# Editing a nanobody against arylamine N-acetyltransferase

The target is a bacterial arylamine N-acetyltransferase.

Target sequence: MNNIQRQQYFKRLELSEVDKTYAGLKALQEQHMKKIPFENLDVVVGRDILLSPEYLFNKIVERKRGGYCFELNLLYASLLSSLGFKPKPVMGRVWLRNPKQMPPRNHLAHLLTLEEKTYLTDVGFGALAPRVPLDINSSQEIEDGDGIVRIINTAPNQYMVQRKVASQWENQYSFEDIEISHDDIQIANFFMSKSESSHFYQHRFIGIFTEDGRMGLFDNKLTKRIGINTVESSDVSTPEKWLSTLKNTFNMELDFSDNELSILFSINRG

Starting nanobody, numbered sequentially rather than by an antibody scheme: QVQLQESGGGLVQPGGSLRLSCAASGTDFLSYNVGWYRQAPGKERELVASIEILFGTLYAESVEGRFTISRDNVKNTLYLQMNSLKPEDTAMYYCRDEVTKSWGQGTQVTVSS

In silico complex, binder last:
């Protein structure tokens, strides 16, 4: 990522360039999550999900789209590298649906070492991602603005991100601090974007963080949340209102053809 | 189309426990967004707990720490574990699939001495 591209990215984030510090990393992660949505719309309309840095920069920064975990975290890692951070990719397993069997490695995040501490940084898990970088070697309870989170060490080089809900710890995702290849990421990306067993093409998902909570758009249902409370919920059922919501609420521009728009609105099953 | 059937209600003493089940059947599976609602006599139906793809597991403030929602996608079943029950938990309890807008027929929970 060159200097011009980095300036464009910071403009997309509405953030001044940061120093190579924990405070700088925290500011990057928080602002990234508030300005760039998690969304699956390219999967829904049948586009291939390309992970080259040039494609991701064009999609997310220049065309003002969001993306899902691989897209967001790979582009974020490119920004971090251009700032002199040294992100190490880790793959994770998603536990949110309380699976009975070990789920696949279908999430991507990064580890960073700053001042002898190793932090998990993640801008791509969607509306449940921790809002701040987390020290992987501390099981401290951290209030991140959306509630209480922690990381626990479950075995050597194995970790679980947890969020406290109703006074109980709920698993978010696990990850392993092991070497992964680019092909490991591509296989997971193919599975998540193309497999019929994946939930990412059956429904429209858009999520973004706000100053005091989270906004979500699931198919036609728009929901605002602060902590555990739904403070607003509405139905955005007309295509015109739905599309304007992306621009006004989710900080997105549109880049779909008429055919793609037709596919997008044909998915809304009862 | 998903068809929903609740079970597990009954009469219980204050401080007791119940586990509600919502079995889904037919050719469809429970969606990504599912929840439990309750309605006491003369009151509006209220959300008790939900599992939502974008927001995870959610609870009404009145049941936080006492109730636990879970799902078993192999059995296509939604659960509500209710502990430390109070008289004010007395209601008809319904499960809902938020995507299909389907409701179950309800199961009565009565908490009295």
């Amino acid at each position: 990522m060159n200097n011009i591209q980095r300036q464009q990215y910071f403009k997309r984030l509405e953030l001044s360039e940061v120093d190579k510090t924990y405070a700088g990393l925290k500011a990057l992660q928080e602002q990234h999550m508030k300005k760039i949505p998690f969304e699956n719309l390219d999967v829904v309309v049948g586009r291939d999900i390309l992970l080259s840095p040039e494609y991701l920069f064009n999609k997310i920064v220049e065309r003002k789209r969001g993306g899902y975990c691989f897209e967001l975290n790979l582009l974020y890692a490119s920004l971090l590298s251009s700032l002199g951070f040294k992100p190490k990719p880790v793959m994770g397993r998603v536990w949110l649906r309380n699976p009975k069997q070990m789920p696949p490695r279908n999430h991507l995040a990064h580890l960073l070492t700053l001042e002898e501490k190793t932090y998990l940084t993640d801008v791509g898990f969607g509306a449940l991602a921790p809002r701040v970088p987390l020290d992987i070697n501390s099981s401290q309870e951290i209030e991140d603005g959306d509630g209480i989170v922690r990381i626990i060490n479950t075995a050597p080089n194995q970790y679980m991100v947890q969020r406290k809900v109703a006074s109980q710890w709920e698993n978010q995702y696990s990850f392993e601090d092991i070497e992964i290849s680019h092909d490991d990421i591509q296989i997971a990306n193919f599975f998540m974007s193309k497999s019929e067993s994946s939930h990412f093409y059956q429904h429209r998902f858009i999520g973004i963080f706000t100053e005091d909570g989270r906004m979500g758009l699931f198919d036609n249902k728009l929901t605002k949340r602060i902590g555990i409370n739904t403070v607003e919920s509405s139905d955005v059922s007309t295509p015109e209102k739905w599309l304007s919501t992306l621009k006004n609420t989710f900080n997105m521009e549109l880049d779909f053809s008429d055919n793609e728009l037709s596919i997008l609105f044909s998915i809304n099953r009862g | 189309q998903v068809q929903l059937q609740e079970s597990g209600g009954g009469l219980v003493q204050p401080g007791g426990s119940l586990r509600l089940s919502c079995a889904a059947s037919g050719t469809d599976f429970l969606s990504y967004n599912v929840g439990w609602y309750r309605q006491a006599p003369g009151k509006e139906r209220e959300l008790v707990a939900s599992i939502e793809i974008l927001f995870g597991t959610l609870y009404a403030e009145s049941v936080e720490g006492r109730f636990t929602i879970s799902r078993d996608n192999v059995k296509n079943t939604l659960y509500l574990q209710m502990n430390s029950l109070k008289p004010e938990d007395t209601a008809m309890y319904y499960c809902r699939d938020e995507v299909t807008k389907s409701w179950g027929q309800g199961t009565q929970v009565t908490v009295s001495s």

All structures and outcomes here are computed predictions, untested at the bench.

1. The binder's Phe55, in the CDR2 loop, lies against target Arg214, Met215, Gly216, Thr223 and Arg225, and its Leu58 also touches Arg225. True or false: Phe55→Tyr + Leu58→Ile outperforms the starting design, our first incumbent? Prediction: false, it does far worse. The mutant has no reliable binding position, and this pairing alone cannot show which edit is responsible.

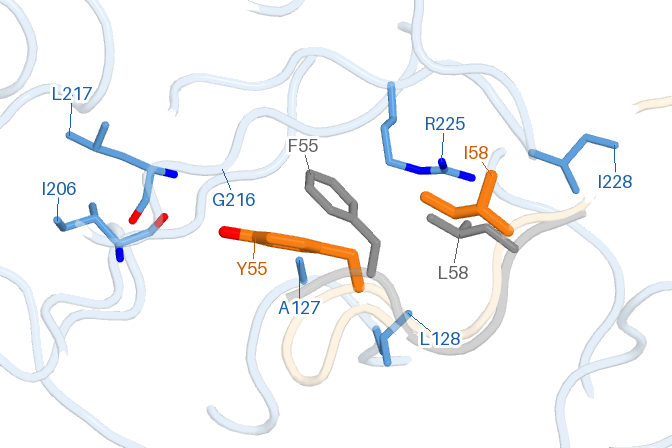
Phe55→Tyr + Leu58→Ile overlaid on the earlier pose, with old side chains gray, new ones orange and target residues, including Gly216 and Arg225, blue. Each close-up shows one of several predicted models, with close polar atoms joined by dashes; the discussion ignores those that don't recur across predictions.

2. The binder's Thr57, in CDR2, hydrogen-bonds to target Glu170. Would dropping Thr57→Asp mean missing a better binder? Prediction: no, binding declines sharply. The mutant cannot be placed with confidence. Aspartate replaces a hydrogen-bond donor with a negative charge, which probably repels the glutamate.

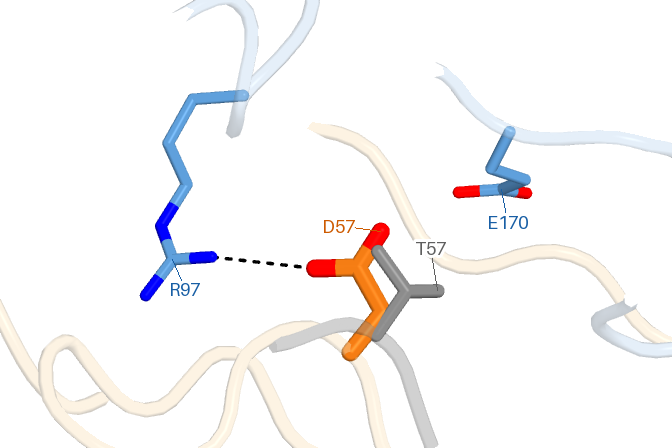
Thr57→Asp with target Arg97 and Glu170.

3. Does Phe55→Tyr alone, editing the ring that rests on the target strands around Gly216 and Thr223, reduce binding? Prediction: yes, greatly. No dependable pose emerges, so this edit could by itself account for the first mutant's result. Tyrosine adds only a hydroxyl, which may lack room or a hydrogen-bond partner.

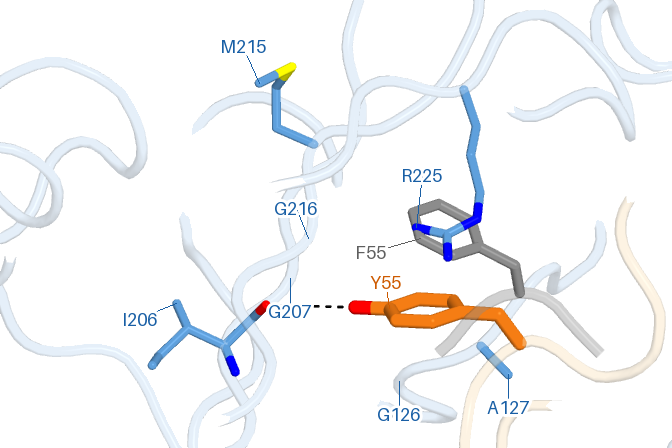
Phe55→Tyr with target Ile206, Met215, Gly216 and Arg225.

4. The binder's Leu58, in CDR2, leans on target Arg225. True or false: Leu58→Glu beats the incumbent? Prediction: false, it falls far behind. Its placement is uncertain. Although glutamate could in principle pair with arginine, nonpolar packing seems more useful here.

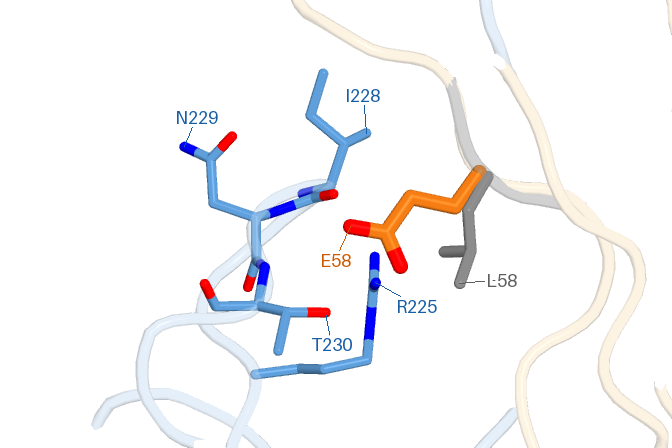
Leu58→Glu overlaid on the earlier pose, with target Arg225, Ile228 and Thr230.

5. The binder's Ile53, in CDR2, touches target Phe205 and Phe218. Would skipping Ile53→Leu cost us a better binder? Prediction: no, binding weakens. No convincing complex forms. Leucine is the same size but branches farther from the backbone, suggesting that shape matters against these rings.

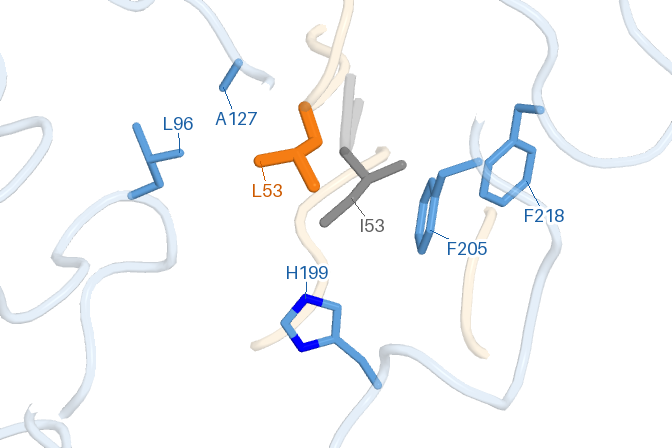
Ile53→Leu with target His199, Phe205 and Phe218.

6. Does Thr57→Tyr, replacing the binder's hydrogen-bond partner for target Glu170, reduce binding? Prediction: no, it increases it, and this mutant becomes the incumbent. Tyr57 keeps that bond, packs against target Val165 and Glu170, and makes a backbone hydrogen bond to Arg225. The backbones of binder Tyr59 and target Thr230 also pair. Keeping a hydroxyl while adding contact surface probably helps, whereas aspartate offers neither.

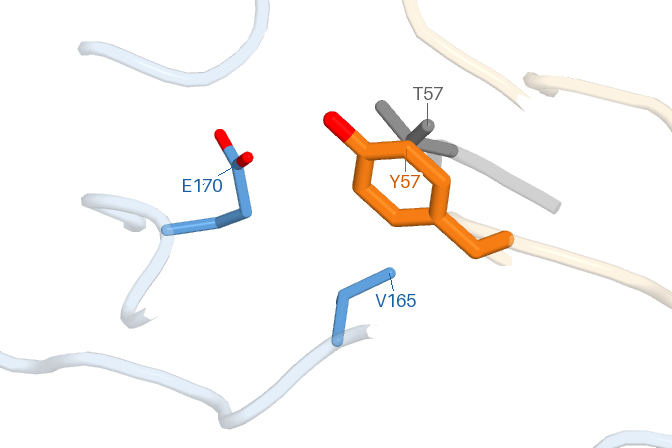
Thr57→Tyr with target Val165 and Glu170.

7. The binder's Tyr57 now contacts target Val165, Glu170 and Arg225, while its Glu98, in CDR3, forms a salt bridge with target Lys221. True or false: Tyr57→Thr + Glu98→Asp outperforms the incumbent? Prediction: true, and both edits carry forward. Thr57 bonds to Glu170 and touches Val165, and Asp98 keeps the bridge while packing against Lys221. In CDR1, binder Ser31 gains a backbone hydrogen bond to target Arg97, and Tyr32 gains bonds to target His199 and Gln202, though some other contacts disappear. With position 57 restored, Asp98 alone accounts for the gain over the start, perhaps because its shorter side chain allows a closer fit.

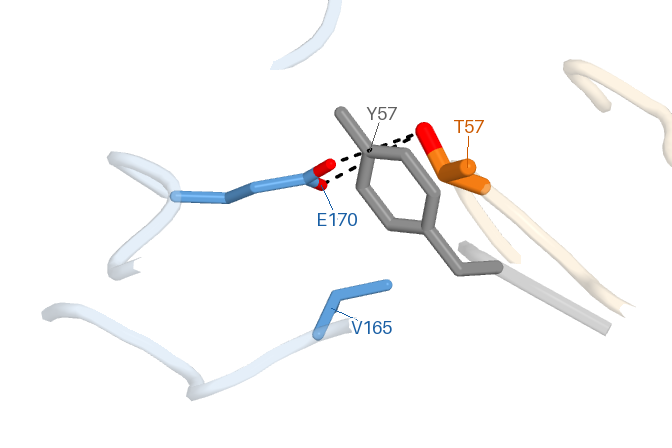
Tyr57→Thr with target Val165 and Glu170.

8. The binder's Asp98 pairs with target Lys221. Would leaving out Asp98→Ser mean overlooking a better binder? Prediction: no, binding declines. Ser98 only grazes target Phe218, and binder Glu52 also loses its salt bridge to Lys221. A neutral hydroxyl apparently cannot stand in for the charge.

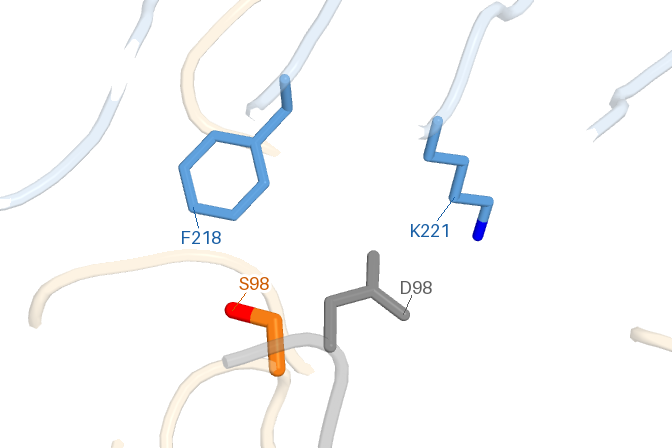
Asp98→Ser with target Phe218 and Lys221.

9. The binder's Tyr32 hydrogen-bonds to target His199 and Gln202 and nestles against His203, Phe205 and Phe218. Does Tyr32→Arg reduce binding? Prediction: yes, severely. The pose is left unresolved. A flexible, charged arginine probably cannot reproduce the ring's fit on this aromatic patch.

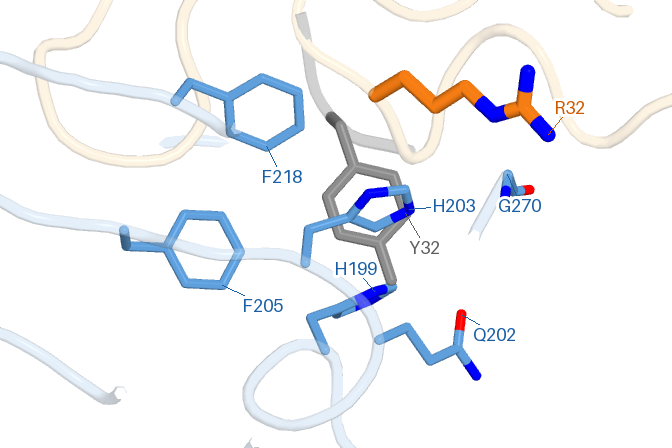
Tyr32→Arg overlaid on the earlier pose, with target His199, Gln202, His203, Phe205 and Phe218.

10. The binder's Phe55 still covers target Arg214 through Gly216, Thr223 and Arg225. True or false: with Asp98 present, Phe55→Tyr beats the incumbent? Prediction: false, it is again far worse. No trustworthy pose appears, suggesting that the improvement in CDR3 cannot offset the unwelcome hydroxyl.

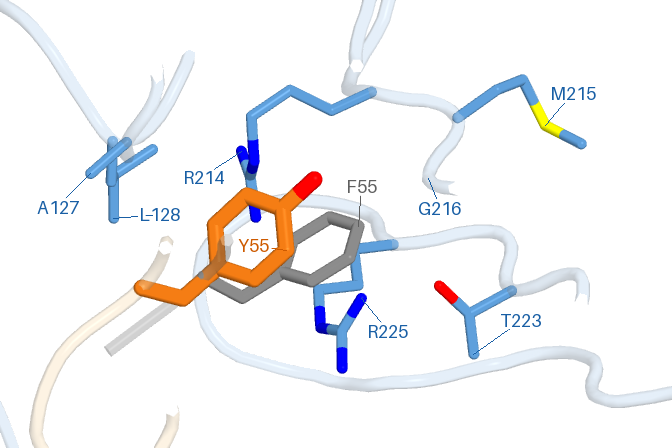
Phe55→Tyr with target Arg214, Met215, Gly216, Thr223 and Arg225.

11. Asp98→Lys reverses the binder's charge opposite target Lys221. Would discarding it mean missing a better binder? Prediction: no, binding drops steeply. Lys98 finds no lasting contact, and the hydrogen bonds from binder Ser31 and Tyr32 vanish, although new contacts form elsewhere. Repulsion between the lysines would explain a larger loss than with serine.

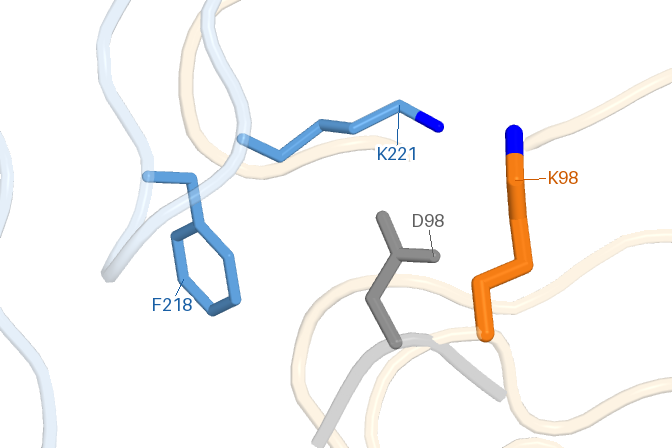
Asp98→Lys with target Phe218 and Lys221.

12. The binder's Leu54, in CDR2, rests on target Gly216 and Leu217. Does Leu54→Ile weaken binding? Prediction: yes, by a wide margin. Ile54 meets target Phe205 instead, and the binder gains contacts with Arg225 and Ile228 while losing others with Arg97, Val165 and Val231. Branching beside the backbone may nudge the loop out of position.

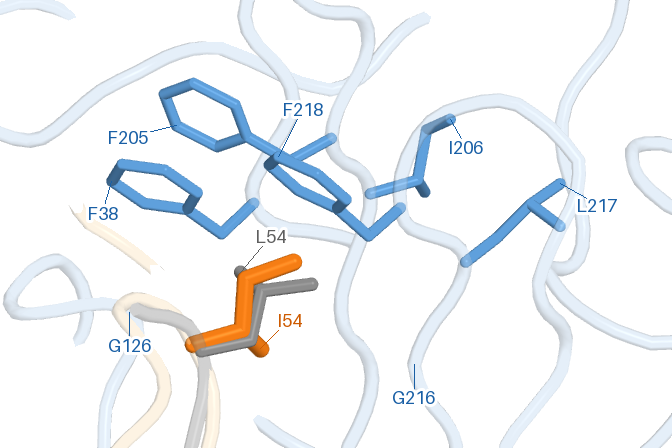
Leu54→Ile with target Phe205, Gly216 and Leu217.

13. In the incumbent, Leu58 touches target Arg225 and Val231. True or false: Leu58→Met binds better? Prediction: false, the two roughly tie, and leucine stays. Met58 keeps the Arg225 contact but loses Val231, and binder Leu54 leaves target Leu217. Flexible, nonpolar methionine seems an adequate substitute where glutamate is not.

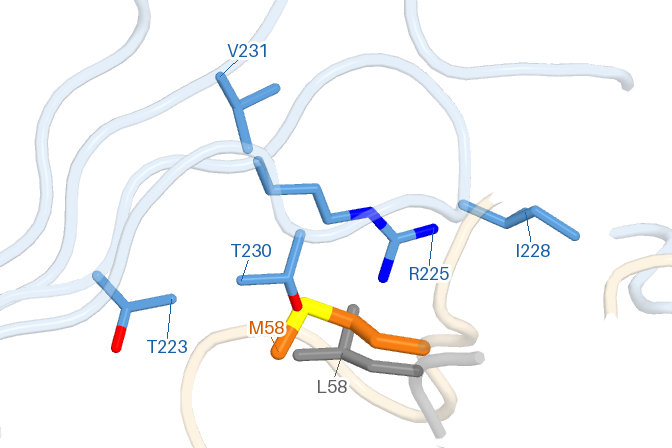
Leu58→Met with target Arg225, Thr230 and Val231.

14. Leu54→Phe enlarges the binder residue lying on target Gly216 and Leu217. Would passing it over forfeit a better binder? Prediction: no, binding falls. Phe54 reaches target Phe38, Gly126, Phe205, Ile206 and Gly207 and makes a backbone hydrogen bond to Arg214, but binder Tyr32 loses its hydrogen bonds. The ring may win local packing at the expense of the wider fit.

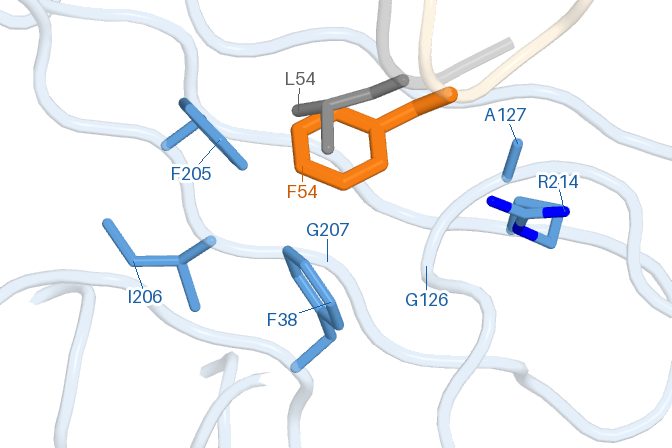
Leu54→Phe with target Phe38, Gly126, Phe205, Ile206 and Arg214.

15. The binder's Asn33, in CDR1, touches target Phe218, while its Leu54 sits on Gly216 and Leu217. Does Asn33→Leu + Leu54→Met reduce binding? Prediction: yes, heavily. The nanobody docks differently, with Leu33 against target Leu96 and Arg97, and Met54 against Phe38, Gly126, Phe200 and Phe205. The loss cannot be assigned to either edit alone.

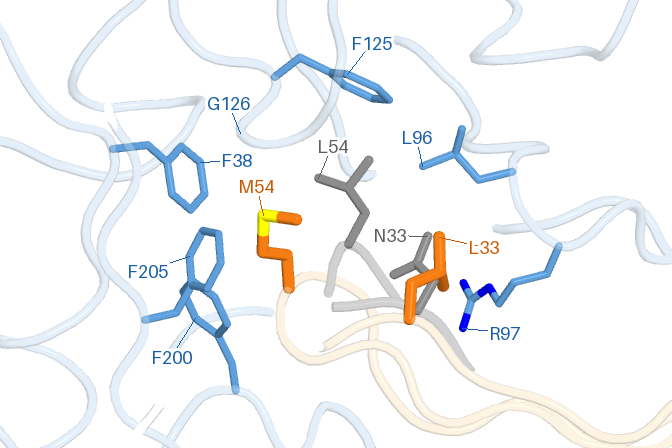
Asn33→Leu + Leu54→Met, the old binder overlaid on the new pose, with target Phe38, Leu96, Arg97 and Phe205.

16. The binder's Val99, in CDR3, contacts target His203, Phe218 and Gly270. True or false: Val99→Ala outperforms the incumbent? Prediction: true, and the edit is kept. Ala99 merely brushes His203 and Phe218, so the contacts do not explain the gain. Relief of crowding is one possibility.

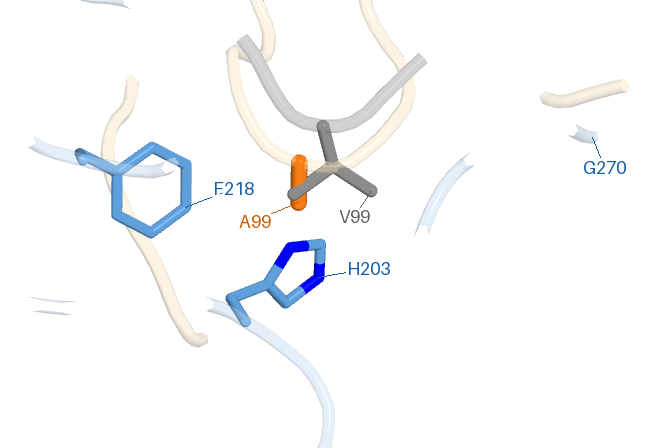
Val99→Ala with target His203, Phe218 and Gly270.

17. The binder's Ser31 makes a backbone hydrogen bond to target Arg97, and its Ile53 meets Phe205 and Phe218. Would dropping Ser31→Val + Ile53→Gly mean missing a better binder? Prediction: no, binding is far weaker. The mutant has no well-defined pose. Removing the isoleucine side chain plausibly hurts, but the valine's effect cannot be separated out.

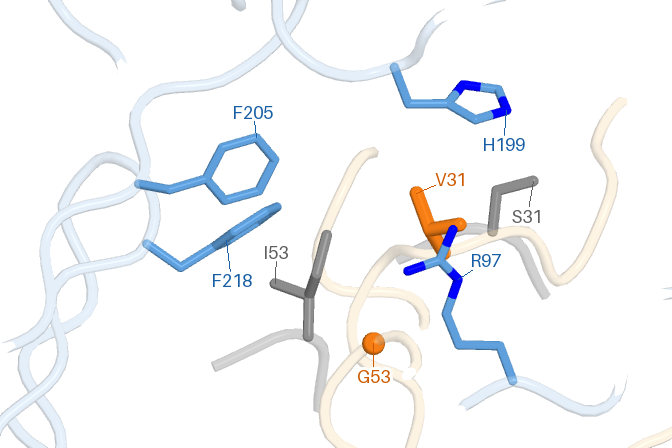
Ser31→Val + Ile53→Gly overlaid on the earlier pose, with target Arg97, Phe205 and Phe218.

The best design carries Glu98→Asp + Val99→Ala. It is predicted to bind far better than the start, with moderate confidence in its modelled interface.

Final sequence: QVQLQESGGGLVQPGGSLRLSCAASGTDFLSYNVGWYRQAPGKERELVASIEILFGTLYAESVEGRFTISRDNVKNTLYLQMNSLKPEDTAMYYCRDDATKSWGQGTQVTVSS

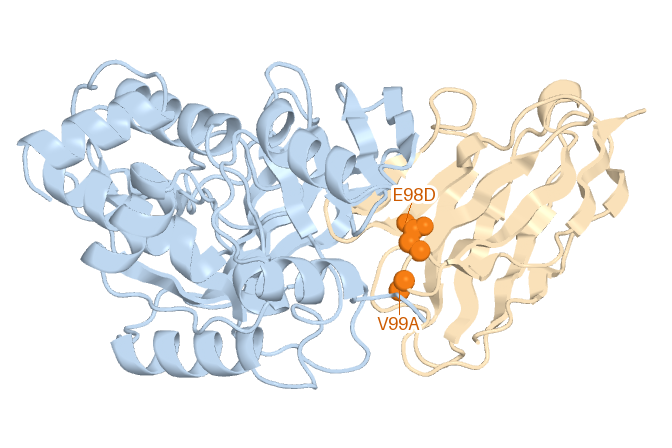
The final complex, with the target pale blue, the binder pale orange and the side chains from Glu98→Asp + Val99→Ala as orange spheres.

For this target, the predictions favor a precisely shaped hydrophobic core: binder Tyr32 and Ile53 against target Phe205 and Phe218, and binder Leu54 and Phe55 on the strands around Gly216. Around that core, they favor a hydroxyl at binder position 57 for target Glu170, leucine or methionine at 58, an acid at 98 (preferably aspartate) for target Lys221, and a small alanine at 99.

They disfavor like charges facing Glu170 or Lys221, arginine at binder position 32, glutamate at 58, an added hydroxyl at 55, altered branching at 53 or 54, and a bulky ring at 54. Even conservative edits in the core are predicted to be costly, and extra contacts do not guarantee a better design.